Interviewer: The target is cytochrome c5 from Legionella: MRFLSRLLLLLLSTTLWAASHHPQDFLKEVRGRSDEGRQIVNHYCANCHATKPLIELGAPKIGQASDWEPRLKAGLELLFQQADTGINAMPARGGCFECSDEQLKLAILALLPEKVIIDQKLIKKFLEKTNS

The starting antibody Fv, numbered sequentially along each chain, is: VH: EVQLQESGPSLVKPSQTLSLTCSVTGDSVTDNSWSWIRKFPGNKLEYMGYITTSGNTNYHPSLKSRISITRDTSKNQYYLQLNSVTTEDTATYYCASGTGDVWGAGTTVTVSS VL: DIVLTQSPATLSVTPGDSVSLSCRASQSVLFKLHWYQQKSHESPRLLIKYAAVLESGIPSRFSGSGSGTDFTLSINSVETEDFGMYFCQQAYQEPLTFGGGTKLEIK

A model of the two together, with the target as the first chain:
Amino acid sequence: MRFLSRLLLLLLSTTLWAASHHPQDFLKEVRGRSDEGRQIVNHYCANCHATKPLIELGAPKIGQASDWEPRLKAGLELLFQQADTGINAMPARGGCFECSDEQLKLAILALLPEKVIIDQKLIKKFLEKTNS
Amino acid sequence: EVQLQESGPSLVKPSQTLSLTCSVTGDSVTDNSWSWIRKFPGNKLEYMGYITTSGNTNYHPSLKSRISITRDTSKNQYYLQLNSVTTEDTATYYCASGTGDVWGAGTTVTVSS
Amino acid sequence: DIVLTQSPATLSVTPGDSVSLSCRASQSVLFKLHWYQQKSHESPRLLIKYAAVLESGIPSRFSGSGSGTDFTLSINSVETEDFGMYFCQQAYQEPLTFGGGTKLEIK
Repeated sequence: MRFLSRLLLLLLSTTLWAASHHPQDFLKEVRGRSDEGRQIVNHYCANCHATKPLIELGAPKIGQASDWEPRLKAGLELLFQQADTGINAMPARGGCFECSDEQLKLAILALLPEKVIIDQKLIKKFLEKTNS
Repeated sequence: EVQLQESGPSLVKPSQTLSLTCSVTGDSVTDNSWSWIRKFPGNKLEYMGYITTSGNTNYHPSLKSRISITRDTSKNQYYLQLNSVTTEDTATYYCASGTGDVWGAGTTVTVSS
Repeated sequence: DIVLTQSPATLSVTPGDSVSLSCRASQSVLFKLHWYQQKSHESPRLLIKYAAVLESGIPSRFSGSGSGTDFTLSINSVETEDFGMYFCQQAYQEPLTFGGGTKLEIK
């Protein structure tokens, strides 16, 4: 009785792992939605960055000003570069290599305190593409 | 280049169902989110809803009991169905990409006896 | 629903004038505010996304500013092709909503 129940639970968990093999389908699904950045955070980032993370590594938490303030002193562009290449225990792009740069920036903005993301000059500069 | 074209009746009687087609060229109907937006007399715009790449739909709450957005991958089209129309549904109807960067030309629908 | 109030309803100007169009949201939409232009007998055209990011192919005389609840579309030196309707649209919360529009017309 107990072995069959445990085996059934193991079989149910494998479907979750199979769904993670199609990241481009997820990114197309959320593209253009009002919550696109938050959806990317929930899918790729929240295990470490949620308010109650599954993995407690001291990562800055979603929306916590005291966590983000020290990391914002060098500006959003450095924060993007660190997310893009990885830093400490954070993997490059949070593992979202299929994200566009815009999608990664929207996800970063969804992690930050609201007082930061209402600064129009900061947001304009961050979301604009430079022509090079 | 993505292009969108609306088609359907220009006149519908009250209590009937309004059915519109959007033909998509330059993209697959399953590779983007697609919207229906309408403009009333007096220039008021309403975002009616959208269908996602997985076929999930999101509808304006005021329309949720009457609206259906569907697609047909073999024809590369998506559709609006609005049930039980009244004269208040008289509008120009647009199909658009989910990001709003591509729009159809619009089709004017009058609901009148 | 988030209500967007645009003012003025009509703005009469001479070509060459610089103008500002206002959009005020009933609650904060952060940076998630877009601007559309619609000329007579045309479909809407996306001008500005995320309050201030100019869409590809849009002339640099257009600019956007604001965040939270107060947003502005500015046109530096209005040209004759700029006359028409301008709508703001919030992308912060569903249902997505549009402002009532500002008509830009020749004086």

Designer: All structures and binding changes here are computed predictions, not measurements.

Interviewer: VH T53 in CDR-H2 rests against target K28 and hydrogen-bonds to E29. Does T53P disrupt association?

Designer: No, predicted association is promoted, and this becomes the incumbent. Proline gives up those hydrogen bonds but packs against both residues, while VL V53 gains contact with target E128. The ring may steady the loop.

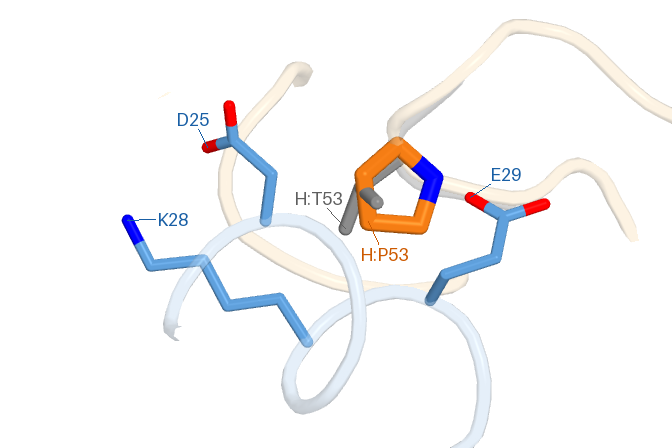
VH T53P beside target D25, K28 and E29, with the old side chain gray, the new one orange and target residues blue. Only one of the repeated predictions is pictured each time, with dashes for its possible hydrogen bonds; the text goes by what most predictions agree on, which may be fewer bonds.

Interviewer: VH N32 in CDR-H1 has no consistent target contact. How does N32D affect the bound state?

Designer: The modelled bound state is essentially unaltered, so the incumbent stays. Aspartate forms a salt bridge with target R31, perhaps offset by the cost of shedding water.

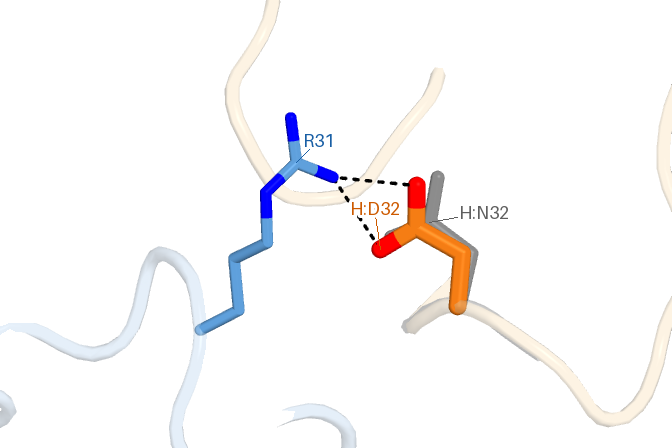
VH N32D beside target R31.

Interviewer: VL F31 in CDR-L1 nestles against target L106, L109, I117, I123 and L127. Does F31H retain, exceed or fall short of the incumbent's binding?

Designer: It is predicted to fall short. Histidine keeps only I123, and contacts from VH T99 to target R31 and VL V53 to target E128 disappear. It seems too small and polar for this hydrophobic, helical patch.

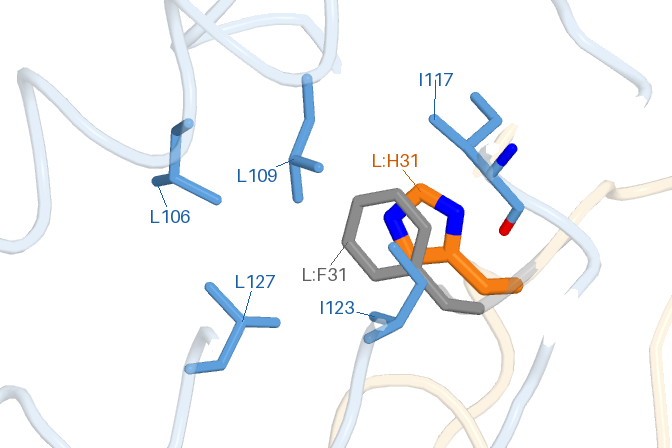
VL F31H with target L106, L109, I117, I123 and L127.

Interviewer: VL K32 in CDR-L1 hydrogen-bonds to the backbone of target S34. Does K32L disrupt association?

Designer: Yes, computed association is severely disrupted. Leucine's side chain cannot donate that bond, but the complex cannot be placed reliably, so this explanation is tentative.

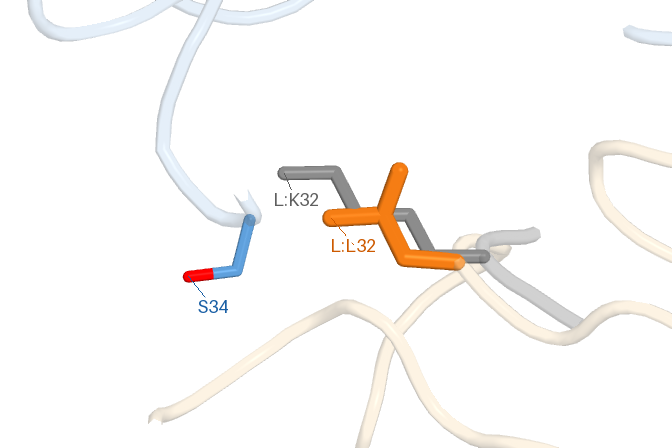
VL K32L beside target S34.

Interviewer: VL Y50 in CDR-L2 lies against target L106 and L127. How would you characterise the impact of Y50R?

Designer: The predicted bound state is greatly destabilised. No dependable arrangement emerges, though a charged side chain plausibly suits those leucines less than an aromatic ring does.

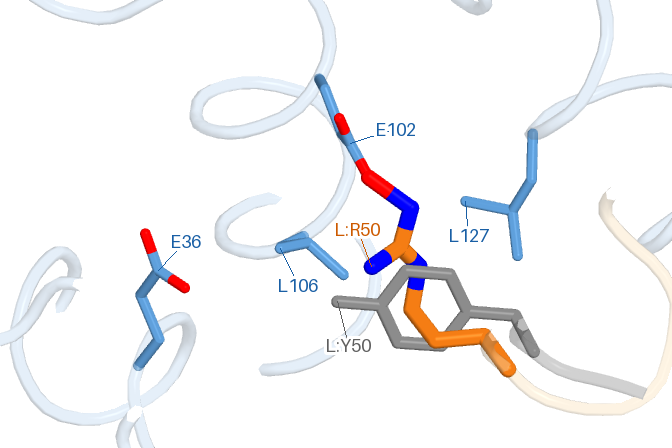
VL Y50R with target E36, E102, L106 and L127.

Interviewer: VL A91 in CDR-L3 grazes target S34. How does A91N compare with the incumbent?

Designer: It exceeds it in predicted binding and is carried forward. Asparagine packs against target S34 and hydrogen-bonds to the G32 backbone. Gripping this loop apparently outweighs a lost contact between VL L30 and target I117.

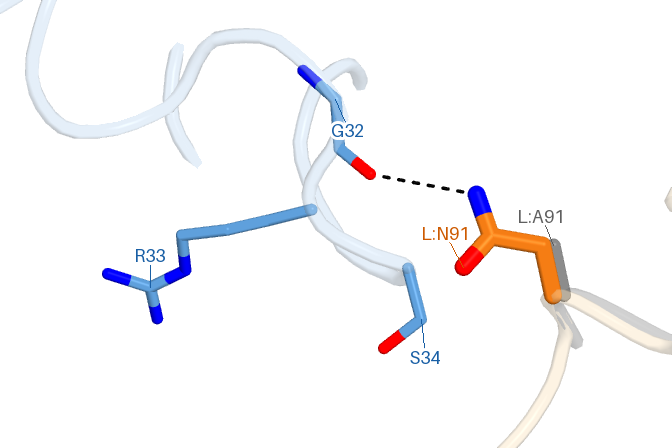
VL A91N with target G32, R33 and S34.

Interviewer: VL Q93, also in CDR-L3, only brushes target S34. Does Q93S disrupt association?

Designer: No, modelled association is about the same, and the incumbent stays. Serine's contact is equally faint, suggesting that neither side chain contributes much.

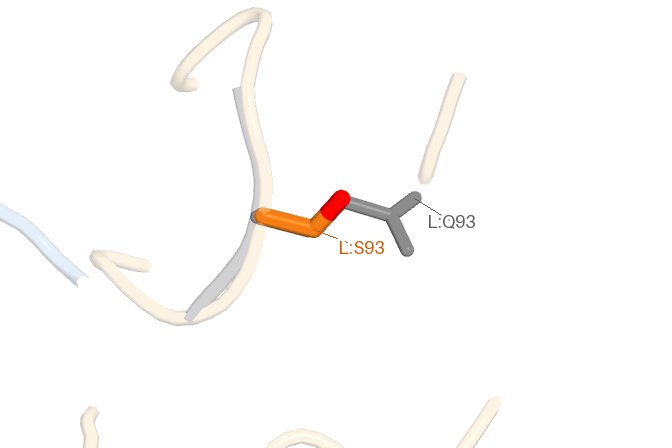
VL Q93S, with no target residue near enough to draw.

Interviewer: In CDR-L2, VL Y50 contacts target L106 and L127, and VL A52 contacts target K124. What do Y50S and A52S together do to the bound state?

Designer: It is greatly destabilised in the prediction. VL S50 merely skims target L127, while VL S52 keeps K124. VL F31 loses target I117, though the VL G66 backbone gains a hydrogen bond to target Q120. Losing the ring would fit the Y50R result, but this trial cannot separate the mutations.

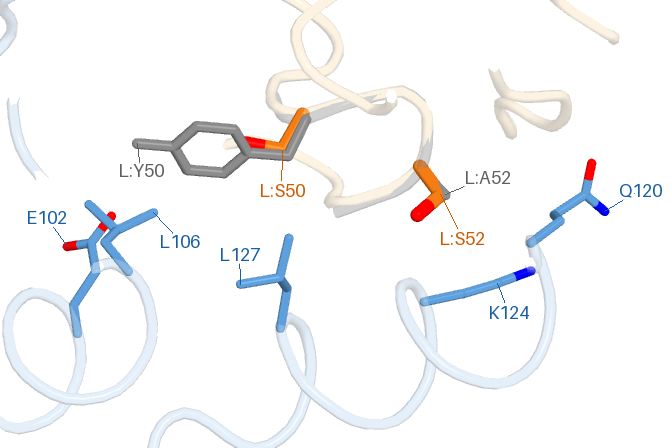
VL Y50S and A52S with target L106, Q120, K124 and L127.

Interviewer: VH P53 sits against target K28 and E29, while VL N91 engages target G32 and S34. Does combining VH P53F and VL N91L retain the incumbent's binding?

Designer: Predicted binding falls far short. Phenylalanine contacts target D25 and K28 but leaves E29, and leucine loses the G32 hydrogen bond, hardly reaching that loop. Either change could be responsible.

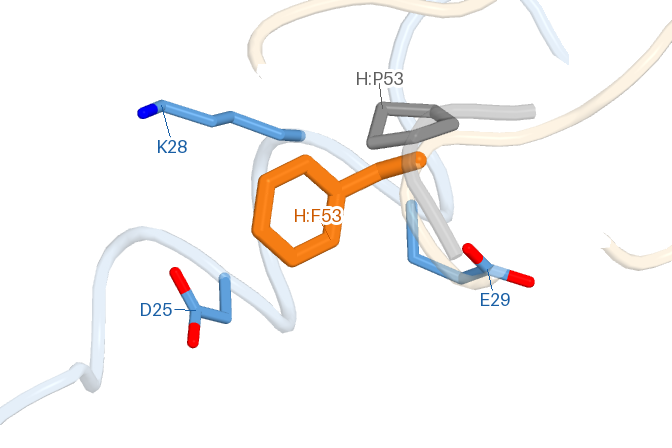
VH P53F with target D25, K28 and E29.

Interviewer: VL L96 in CDR-L3 has a marginal contact with target S34. Does L96A disrupt association?

Designer: Yes, predicted association is disrupted. Alanine makes no lasting target contact, but so small a loss does not explain the result.

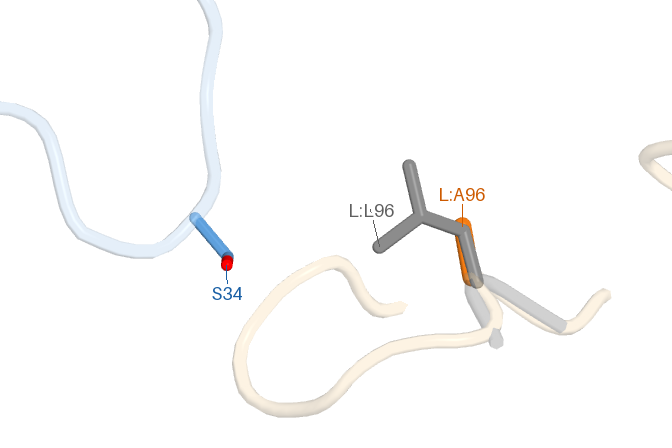
VL L96A beside target S34.

Interviewer: VH N32 now grazes target R31, and VH G98 in CDR-H3 grazes target G32. How do N32D and G98L together affect the bound state?

Designer: The computed bound state is stabilised, and both join the incumbent. Aspartate forms a salt bridge with target R31, and leucine covers target G32 and R33. VH Y50 also gains target R33, and VL L30 regains target I117. Since N32D alone changed little earlier, the added packing may matter, but G98L is not tested separately.

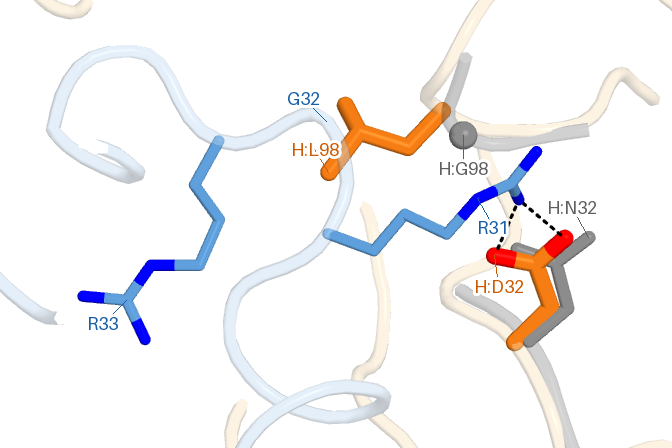
VH N32D and G98L with target R31, G32 and R33.

Interviewer: VL K32 bonds to the target S34 backbone, and VL V53 in CDR-L2 contacts target L127. How does K32I with V53L compare with the incumbent?

Designer: It falls short in modelled binding. Leucine keeps target L127 and adds E128, but isoleucine has no stable contact. The missing hydrogen bond is a plausible cause, as with K32L, though neither mutation is isolated.

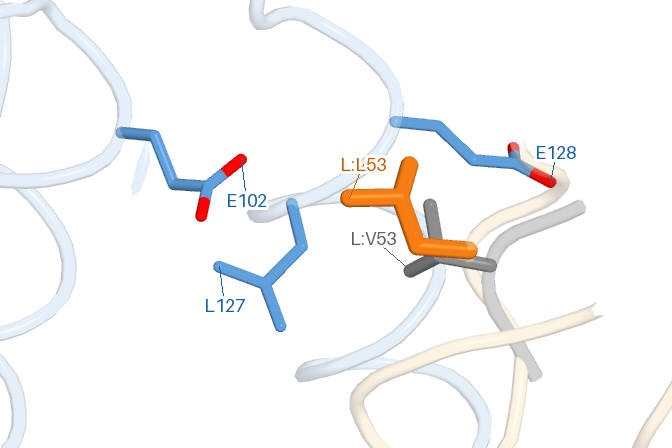
VL V53L with target E102, L127 and E128.

Interviewer: VL Y92 in CDR-L3 lightly contacts target S34 and E114. Does Y92D disrupt association?

Designer: No, predicted association is essentially unaffected, and the incumbent stands. Aspartate brushes only S34, suggesting that the ring adds little.

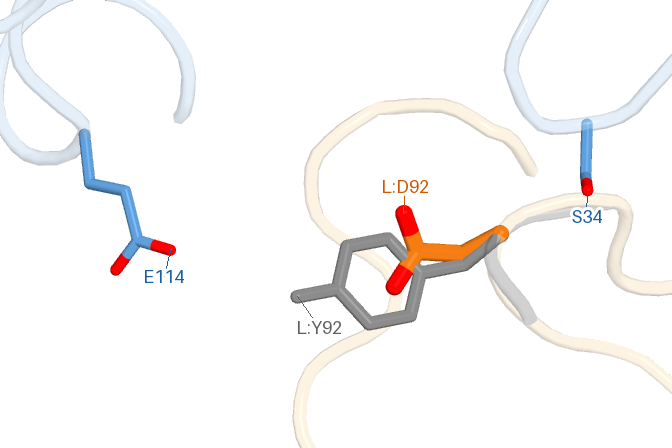
VL Y92D with target S34 and E114.

Interviewer: VL F31 covers the target's hydrophobic patch, while VL Y92 skims target S34 and E114. What is the impact of F31I with Y92W?

Designer: The modelled bound state is destabilised. Isoleucine keeps target I117 and I123 but loses L106, L109 and L127, and tryptophan just reaches S34. Reduced coverage of the patch seems the likelier cause, although tryptophan may contribute.

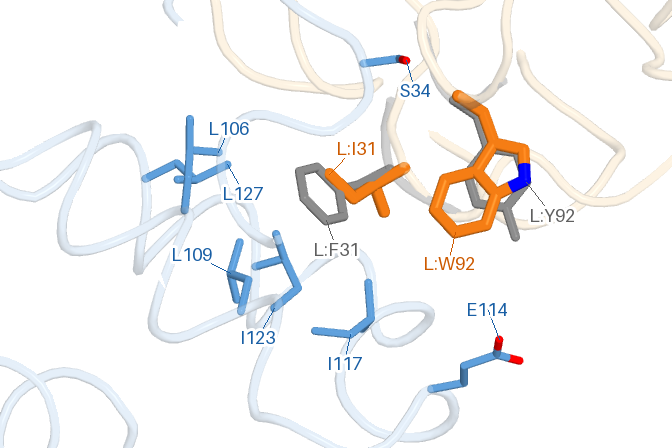
VL F31I and Y92W with target S34, L106, L109, I117, I123 and L127.

Interviewer: VL L30 in CDR-L1 leans on target E114 and I117, and VL N91 holds target G32 and S34. Does L30K with N91I retain, exceed or fall short of the incumbent's binding?

Designer: It is expected to fall short. Lysine keeps I117 and forms a salt bridge with E114, but isoleucine loses the G32 bond and only grazes S34. VL S67 also loses its packing against target I118. These losses may outweigh the new charge pair.

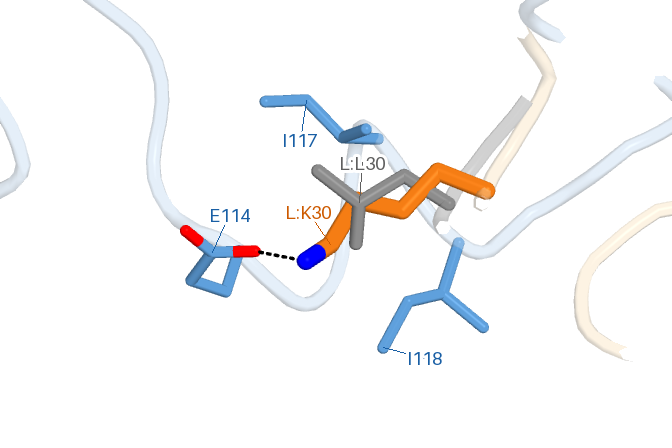
VL L30K with target E114, I117 and I118.

Interviewer: VL Y92F removes the hydroxyl from the tyrosine brushing target S34 and E114. Does it disrupt association?

Designer: No, computed association is about the same, so tyrosine stays. Phenylalanine faintly contacts S34 alone, again suggesting a tolerant position.

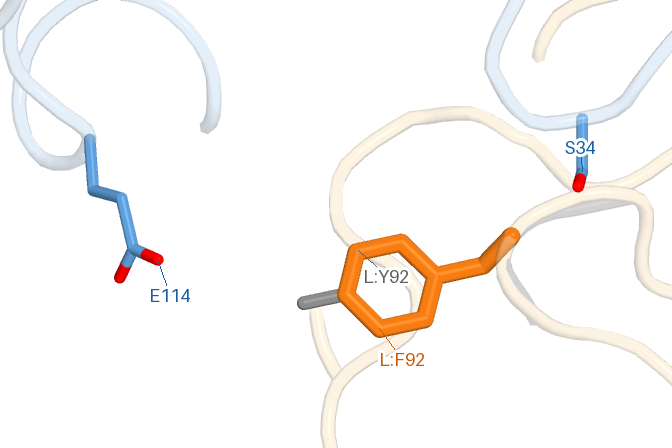
VL Y92F with target S34 and E114.

Interviewer: VL F31 spans target L106, L109, I117, I123 and L127. How does F31L affect the bound state?

Designer: The predicted bound state is destabilised. The new side chain contacts target I117, Q120 and I123 but misses the patch's leucines. Hydrophobicity alone seems insufficient without phenylalanine's broad ring.

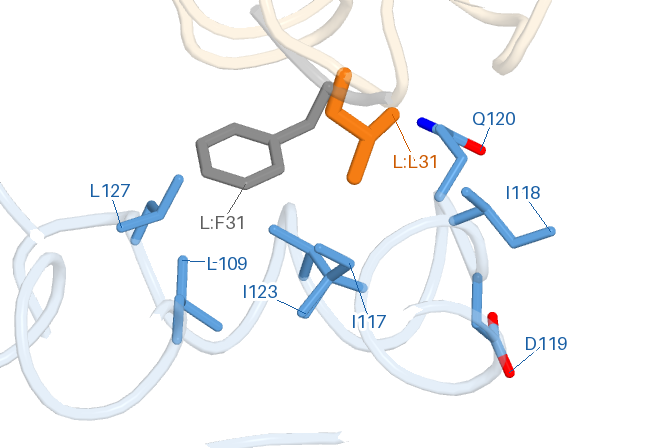
VL F31L with target L109, I117, Q120, I123 and L127.

Interviewer: Which design is best overall?

Designer: The one carrying VH N32D, T53P and G98L with VL A91N. Its predicted binding is far better than the starting design's, with moderate confidence in the interface. Its sequence is: VH: EVQLQESGPSLVKPSQTLSLTCSVTGDSVTDDSWSWIRKFPGNKLEYMGYITPSGNTNYHPSLKSRISITRDTSKNQYYLQLNSVTTEDTATYYCASLTGDVWGAGTTVTVSS VL: DIVLTQSPATLSVTPGDSVSLSCRASQSVLFKLHWYQQKSHESPRLLIKYAAVLESGIPSRFSGSGSGTDFTLSINSVETEDFGMYFCQQNYQEPLTFGGGTKLEIK

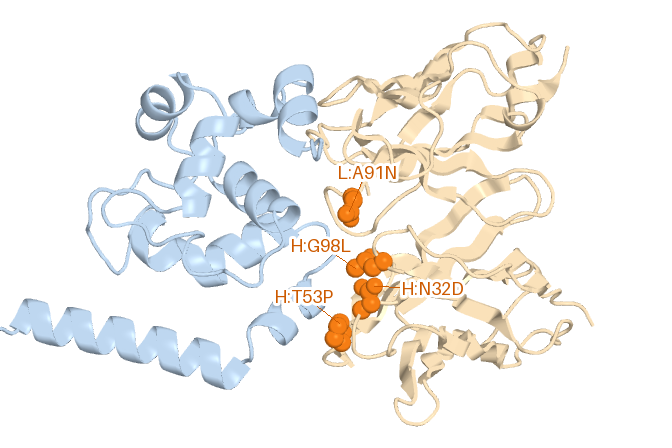
The final complex, with the target pale blue, the binder pale orange and mutated side chains as orange spheres.

Interviewer: What does this target want from a binder?

Designer: The predictions favor aromatic rings at VL F31 and Y50 against the target's hydrophobic helices, and hydrogen-bond donors at VL K32 and N91 for the backbone of target S34 and G32. They favor proline at VH 53, with polar VH T52, S54 and N56 around target E29, and the pairing of acidic VH D32 with hydrophobic VH L98 along target R31 to R33. Salt bridges from VH D31 to target K28 and VL K49 to target E102 persist, though no trial probes them.

VL 92 and 93 tolerate the single mutations tried, without gain. The predictions argue against shrinking VL F31 or L96, removing the VL Y50 ring, or making VL K32 hydrophobic. Hydrophobic replacements for VL N91 also look unfavorable, although that evidence comes only from paired mutations.